# Side-chain substitutions in a minibinder against an Aha1-like domain

The starting design was a helical, 94-residue minibinder that laid its second and fourth helices against the target, Activator of Hsp90 ATPase homologue 1/2-like C-terminal domain-containing protein.

Target sequence: MIEKTEILNDRLFGVDPATLFDAFADPAKLAAWWGPDGFTNEIHEFDLKPGGRWVILMRTEEGAEFLNHSTFQEVVAPERIVFLHHDPIHVFTLEMDFQPENGGTRLSWRMLMEPNEENIQFKQFIAYANEQNFDRLERVLGLSMASSG

Starting binder sequence: MRSLKEMRELLKDNPDVFPELKDFRDVMLKKIDRAEEVLKEAGLLDEDEEMDIEEIIELLQNSDDEEMRSLRQFLYDLAFVEEFMVKKLKAANQ

Here is the predicted structure of the unmutated complex.
């Protein structure tokens, strides 16, 4: 039986669902945090609706560039976004749920990749990288207190 | 960008860079060894050649061979790993 390549991350953020959702829905805000640490990005297309295109150029600190093409599959403000990433390399769906919890919002990411050996062996690293995304999101929202001396 | 040989050395020299990722370093080291073996058997890498990972990815971009497509996927993933390691090692030196 082939093991599923399902990657789950979740975190409680201290803002309401509409505020958290807006960090994804406003491309200027999204550009400030999307990607693991060390990546910058440039959004070329961002049509946040079912069937809409999302084209984002990701840059590493070393200058490598990866042009990512995705299609939004579901957009239900302020509670859910789903997109399908087409290229480069990895085809995956990312399901994002924004649930009210304890006066804040629990963001849940469910990433679904094809169940091949490469993806299965790499999924630990992807989960690790997704936590850096959440760290950046917290910083953009002003929720991180890590810089206290 | 590092060659496969240089990336192997980076992983060997930094065994605790990803302490949360059990067995990950060993898996990556095995895949690097296999990648070099496949490339040498295909005549795409000499024993002393230090082609970097991006150059190998470009060399493979038009291959329709299943093993070469899988190798290309691994090399893309390895480039992400390198980026994270470089960042962590810079932070550790400050």
């Amino acid at each position: 039986m082939i093991e599923k390549t399902e990657i789950l991350n979740d975190r409680l953020f201290g803002v309401d669902p509409a505020t958290l959702f807006d960090a994804f829905a406003d491309p200027a805000k999204l550009a400030a945090w999307w990607g693991p640490d060390g990546f910058t990005n440039e959004i070329h297309e961002f049509d946040l609706k079912p069937g809409g295109r999302w084209v984002i150029l990701m840059r590493t600190e070393e200058g490598a560039e990866f042009l990512n093409h995705s299609t939004f599959q579901e957009v239900v403000a302020p509670e859910r976004i789903v997109f399908l990433h087409h290229d480069p390399i990895h085809v995956f769906t990312l399901e994002m749920d924004f649930q009210p919890e304890n006066g804040g919002t629990r963001l849940s990411w469910r990433m679904l990749m094809e169940p091949n050996e490469e993806n299965i062996q790499f999924k630990q690293f992807i989960a690790y990288a997704n936590e850096q995304n959440f760290d950046r999101l917290e910083r953009v929202l002003g929720l991180s207190m890590a810089s206290s001396g | 960008m590092r060659s496969l040989k240089e990336m192997r050395e980076l992983l060997k020299d930094n065994p605790d860079v990803f302490p949360e990722l059990k067995d990950f370093r060993d898996v990556m080291l095995k895949k690097i060894d296999r990648a070099e073996e496949v490339l040498k058997e295909a005549g795409l890498l000499d024993e002393d050649e230090e082609m970097d990972i991006e150059e190998i990815i470009e060399l493979l971009q038009n291959s329709d061979d299943e093993e070469m497509r899988s190798l290309r996927q691994f090399l893309y993933d390895l480039a992400f790993v390198e980026e994270f390691m470089v960042k962590k090692l810079k932070a550790a030196n400050q």

Binder Phe18, Leu21, Phe24, Phe80, Val81 and Phe84 gathered around an aromatic helical face formed by target Phe122, Phe125 and Tyr128. The binder's fourth helix also reached the target loops bearing Phe39, Glu61 and His90. All structures and binding outcomes here are predictions, with no measurements behind them. Each trial substituted binder residues in the best design so far, called the reference.

## 1. Phe24→Tyr

Phe24, in the second helix, rested against target Phe122 and Phe125. With tyrosine there, the binder was predicted to bind more weakly than the reference. The ring kept both partners and added target Gln121, but binder Lys31 lost its hydrogen bond to that glutamine and binder Val81 left target Phe122. In this setting, accommodating the hydroxyl may have disturbed its neighbours.

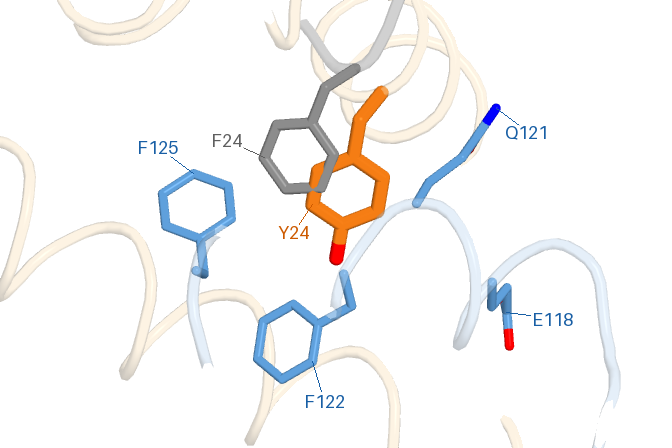
Phe24→Tyr with the old binder laid onto the new pose, showing the old side chain in gray, the new one in orange, and target Glu118, Gln121, Phe122 and Phe125 in blue. These views use one predicted model apiece and draw its polar contacts as dashes; only those that persist from model to model count as bonds in the text.

## 2. Gln73→Leu

Gln73, in the fourth helix, touched target Ile89 and His90 and hydrogen-bonded to target Asn119. With leucine installed, the design was expected to be an inferior binder. Only the contact with target Ile89 remained, suggesting that this partly polar site suited an amide better than a hydrocarbon.

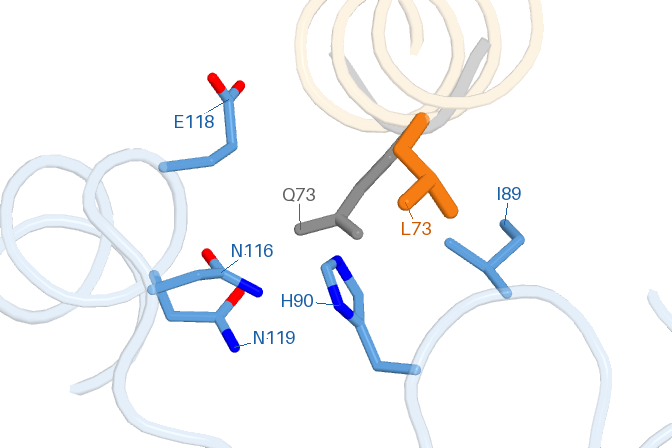
Gln73→Leu beside target Ile89, His90 and Asn119.

## 3. Lys88→Phe

Lys88, late in the fourth helix, donated a hydrogen bond to target Tyr128. Predicted binding went down with phenylalanine. The ring found no stable partner, and binder Gln73 lost its bond to target Asn119. The substitution apparently gave up a polar link without gaining aromatic packing.

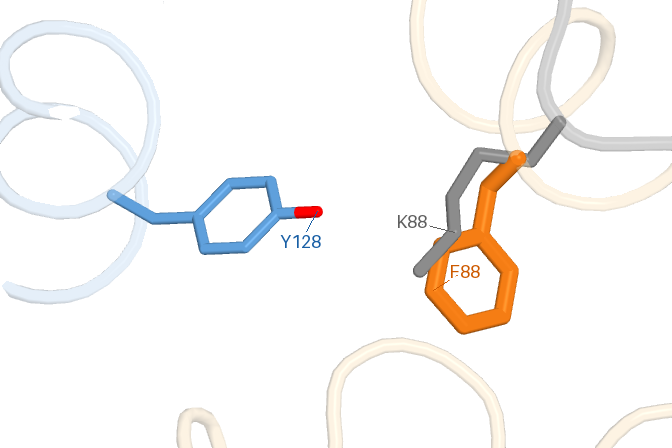
Lys88→Phe beside target Tyr128.

## 4. Val81→Phe/Glu83→Gln

In the fourth helix, Val81 contacted target Phe122 and Phe125, while Glu83 lay against target Phe39 and Thr60. Computed affinity declined with the pair. Phe81 retained only target Phe125, Gln83 retained only target Thr60, and binder Phe18 lost target Phe125. The larger ring may have crowded the aromatic cluster, although neither substitution was tested alone.

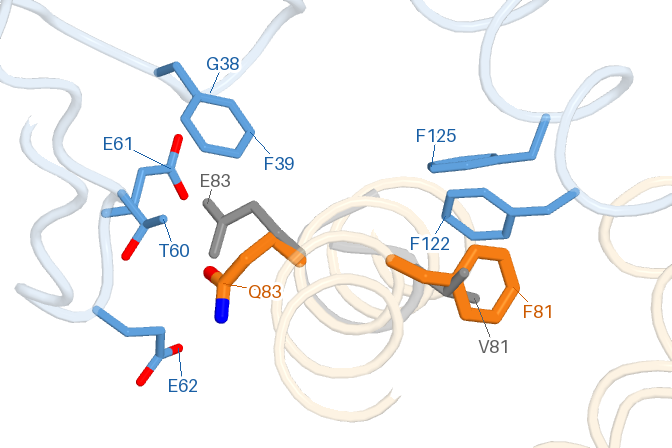
Val81→Phe/Glu83→Gln with target Phe39, Thr60, Phe122 and Phe125.

## 5. Lys88→Met

Methionine replaced the lysine that hydrogen-bonded to target Tyr128. This variant was modelled as binding less strongly than the reference. Met88 only grazed the tyrosine, and binder Glu20 and Leu21 lost contact with it. As with phenylalanine, the missing amino group was a likely cause.

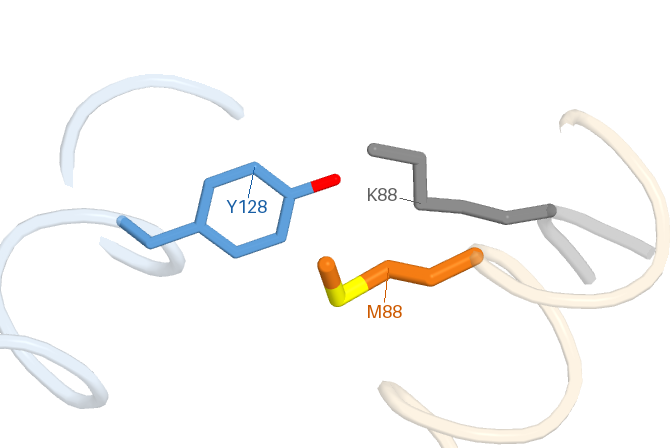
Lys88→Met beside target Tyr128.

## 6. Asp77→Ala

Asp77, in the fourth helix, hydrogen-bonded to target His90 and touched target Phe122. Alanine gave a poorer predicted binder. It still reached target Phe122, but the histidine bond disappeared, as did that between binder Gln73 and target Asn119. The carboxylate probably supported this polar cluster in the starting design.

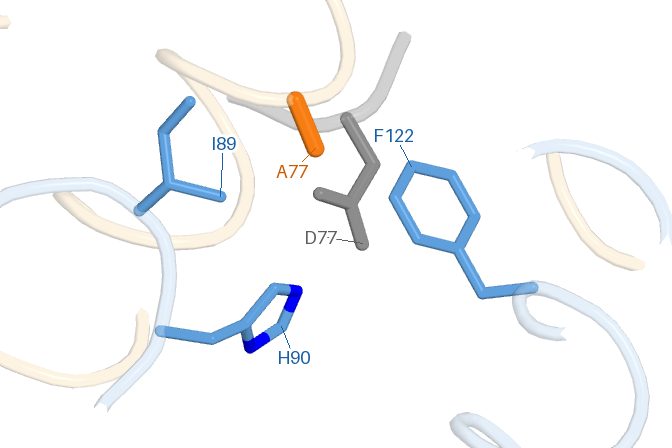
Asp77→Ala with target Ile89, His90 and Phe122.

## 7. Phe24→Tyr/Glu83→His

Phe24 sat against target Phe122 and Phe125, and Glu83 against target Phe39 and Thr60. With both replaced, predicted binding rose sharply, and this design became the reference.

His83 kept the old contacts, added target Gly38 and Glu62, and hydrogen-bonded to Glu62 and the backbone of target Asp37. Tyr24 met target Glu118, Gln121 and Phe122, forming a hydrogen bond to the glutamate. Binder Met1 also made a backbone-to-backbone bond with target Glu62.

Histidine plausibly suited these acidic loops because it removed a negative charge and supplied a hydrogen-bond donor. Since Tyr24 alone had been unfavorable, the gain likely depended on His83, either by itself or in cooperation with the tyrosine.

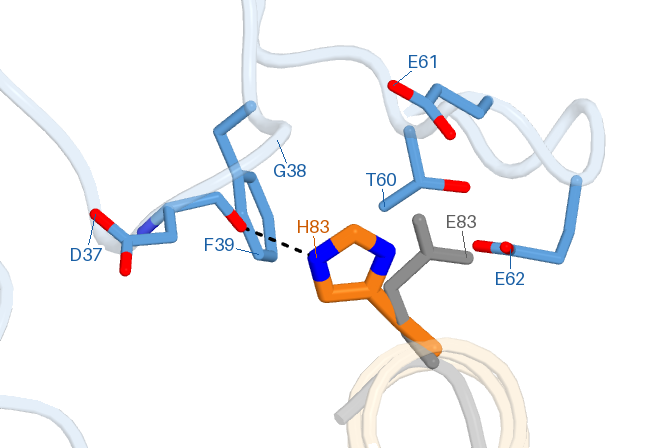
Glu83→His among target Asp37, Gly38, Phe39, Thr60 and Glu62.

## 8. Glu54→Lys

Glu54, in the third helix, lay close to the like charge of target Glu65. Computed affinity improved with lysine, which was carried forward with Tyr24 and His83 as the new reference. Lys54 formed a salt bridge with target Glu65 and a hydrogen bond to the backbone of target Gly63. Reversing the charge most likely turned repulsion into attraction.

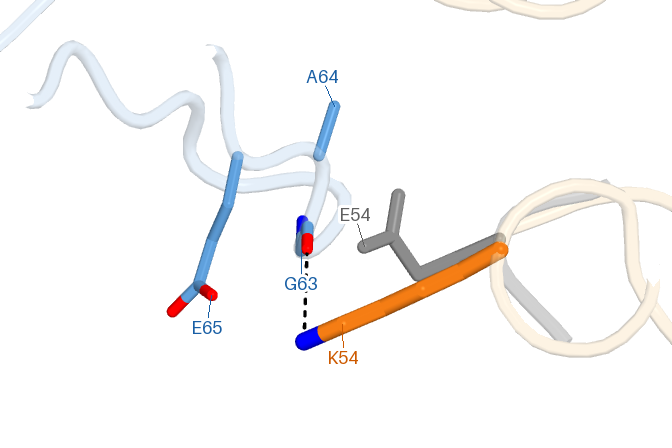
Glu54→Lys beside target Gly63, Ala64 and Glu65.

## 9. Lys87→Asn/Ala92→Ile

Toward the end of the fourth helix, Lys87 touched target Asp37, while Ala92 had no consistent partner. The variant was predicted to bind about as strongly as the reference and was not kept. Asn87 brushed target Asp37 and Glu62, and Ile92 remained unengaged, suggesting that both positions were peripheral.

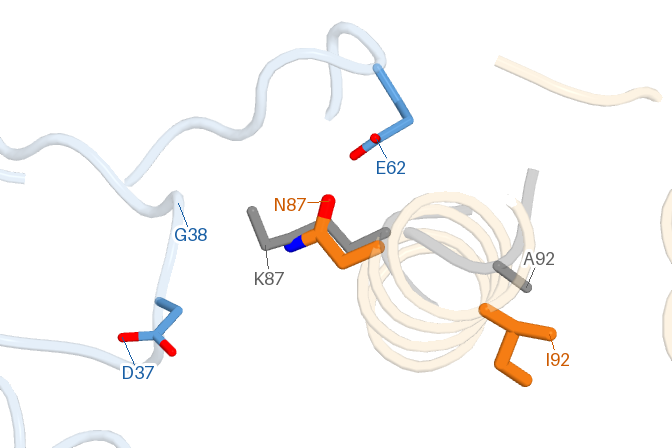
Lys87→Asn/Ala92→Ile with target Asp37, Gly38 and Glu62.

## 10. Asp77→Ala/Lys90→Arg

Asp77 still bonded to target His90 and touched target Phe122, while Lys90, farther along the helix, formed a salt bridge with target Glu61. With both substitutions installed, the model gave a roughly equivalent binder, and the reference stood.

Arg90 preserved the bridge, Ala77 only skimmed target Ile89, and binder Tyr24 regained a hydrogen bond to target Glu118 that had lapsed in the reference. Either arginine or the remodelled interface may have offset the cost of alanine seen in trial 6.

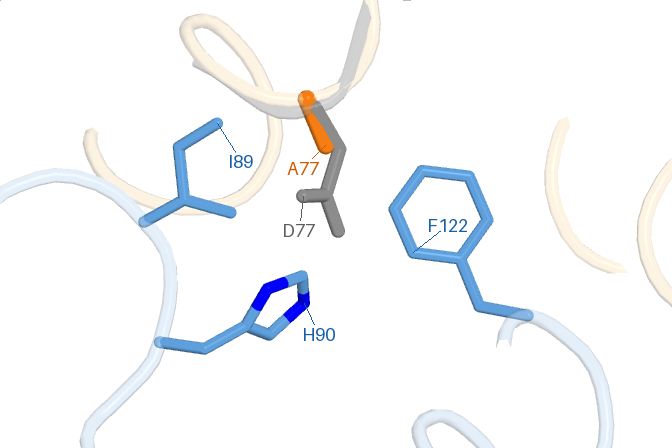
Asp77→Ala near target Ile89, His90 and Phe122.

## 11. Lys31→His/Phe80→Ile

Lys31, in the second helix, formed a salt bridge with target Glu118. Phe80, in the fourth, nestled among target Pro36, Phe39, Phe66, Phe122, Phe125 and Ala129. Modelled binding fell when both were replaced. His31 touched the glutamate without a salt bridge, and Ile80 reached only target Phe66 and Phe125. The lost charge pair, an underfilled hydrophobic pocket, or both could have been responsible.

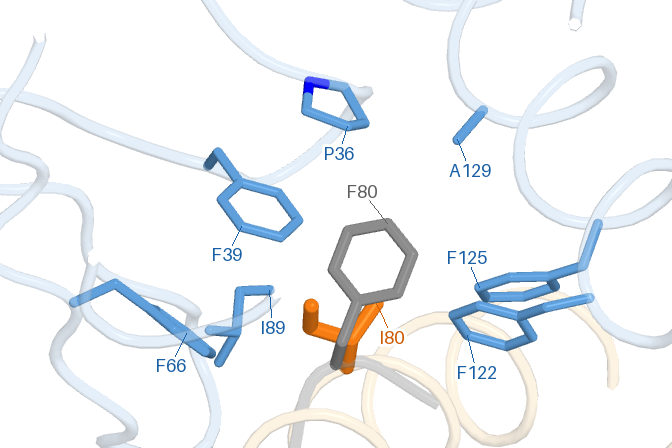
Phe80→Ile among target Pro36, Phe39, Phe66, Phe122, Phe125 and Ala129.

## 12. Phe18→His/Glu20→Arg

Phe18, in a loop, and Glu20, in the second helix, both contacted target Phe125 and Tyr128, with Glu20 also reaching target Gln124. Predicted affinity declined from the reference. Both new residues kept the aromatic partners, but Arg20 lost the glutamine. Elsewhere, binder Leu21 left target Phe122 and binder Lys54 lost its bond to target Gly63. The more polar histidine may have covered the rings less well, though its effect was not isolated.

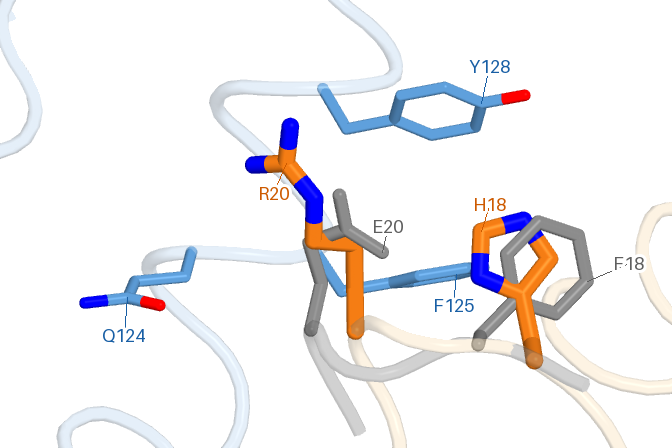
Phe18→His/Glu20→Arg with target Gln124, Phe125 and Tyr128.

## 13. Asp26→Glu

Asp26, in the second helix, made no lasting contact with the target. With glutamate, the binder was expected to bind about as well as the reference, which was retained. Glu26 also stayed clear of the target, so lengthening the side chain at constant charge presumably mattered little.

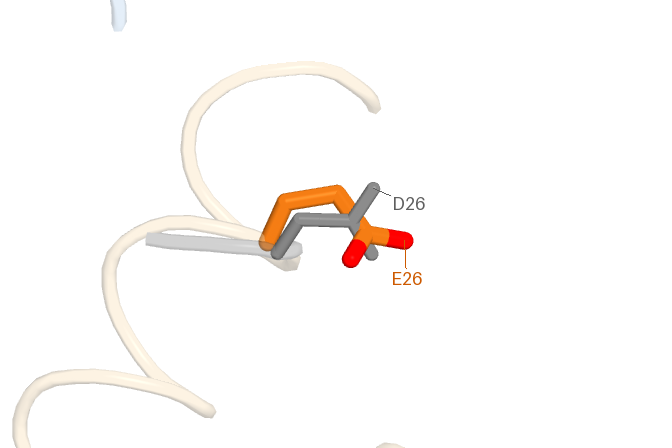
Asp26→Glu, with no target residue near enough to be drawn.

## 14. Glu20→Thr/His83→Asn

Glu20 lay along target Gln124, Phe125 and Tyr128, while His83 linked target Asp37 and Glu62 through hydrogen bonds. The double substitution produced an inferior predicted binder. Thr20 kept just a glancing contact with target Gln124. Asn83 held the backbone bond to target Asp37 but no longer reached target Glu62. Shorter reach at either position could explain the decline.

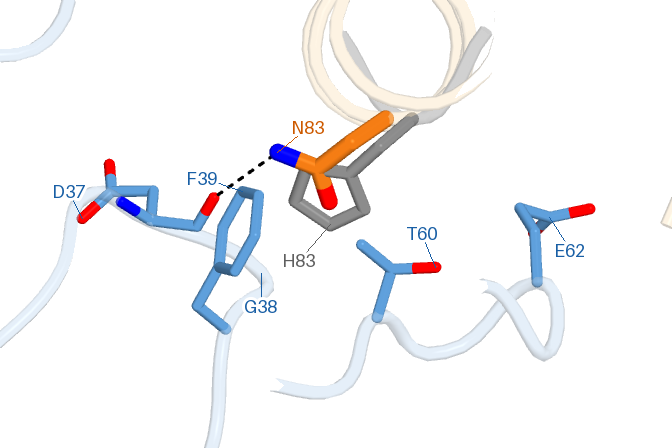
His83→Asn among target Asp37, Gly38, Phe39, Thr60 and Glu62.

## 15. Leu21→Val/Tyr76→Leu

Leu21, in the second helix, contacted target Phe122 and Phe125. Tyr76, in the fourth, covered target Phe66, Pro88 and Ile89. Computed binding dropped steeply with the pair. Val21 exchanged target Phe122 for Gln124, Leu76 lost target Pro88, and the salt bridge from binder Lys54 to target Glu65 broke. Shrinking both side chains may have loosened the wider interface, but their separate shares were unresolved.

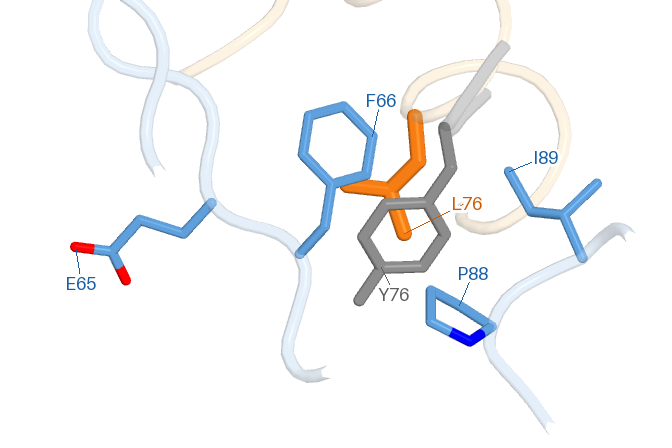
Tyr76→Leu beside target Glu65, Phe66, Pro88 and Ile89.

## 16. Ala79→Tyr

Ala79, in the fourth helix, lay just within reach of target Ala64 and Phe66. Predicted affinity declined with tyrosine. The ring made fuller contact with both, but binder Met1 lost its backbone bond and packing with target Glu62, and binder Leu21 left target Phe122. The added bulk may have displaced more useful interactions.

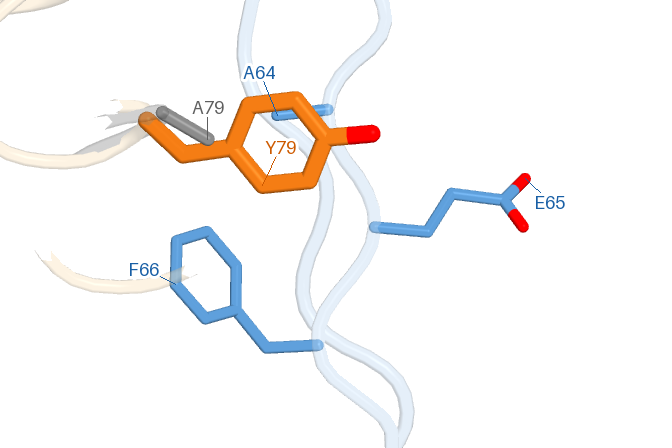
Ala79→Tyr beside target Ala64, Glu65 and Phe66.

## Final design and target preferences

The best design came from trial 8 and carried Phe24→Tyr/Glu54→Lys/Glu83→His. It was predicted to bind far better than the starting design, with a confidently modelled interface.

Final binder sequence: MRSLKEMRELLKDNPDVFPELKDYRDVMLKKIDRAEEVLKEAGLLDEDEEMDIKEIIELLQNSDDEEMRSLRQFLYDLAFVEHFMVKKLKAANQ

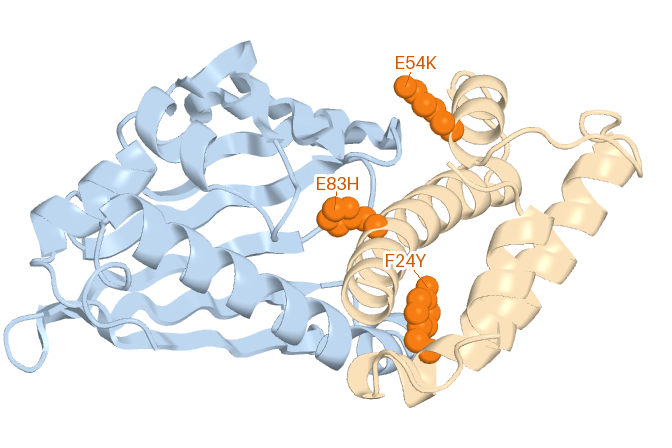
The whole final complex, with the target in pale blue, the binder in pale orange, and side chains that differ from the start as orange spheres.

The predictions favored a hydrophobic core of binder Phe18, Leu21, Phe80, Val81 and Phe84 over target Phe122, Phe125 and Tyr128, with binder Tyr76 covering target Phe66, Pro88 and Ile89. This rested on contacts and paired substitutions, and Phe84 was never varied.

Around the core, they favored donors and positive charges facing the target's acidic residues: histidine at binder position 83 between target Asp37 and Glu62, and lysine at 54 opposite target Glu65. Binder Lys31 and Lys90 likewise paired with target Glu118 and Glu61. Tyrosine at 24 was favored only in the company of His83. In the starting design, hydrogen-bonding side chains were also preferred at 73, 77 and 88, whereas the later substitutions at 26, 87 and 92 made little difference.

The predictions argued against placing acidic side chains opposite the target's acidic patch at binder positions 54 and 83, trading polar links for hydrocarbon, shrinking the core residues, or adding large rings at 79 and possibly 81.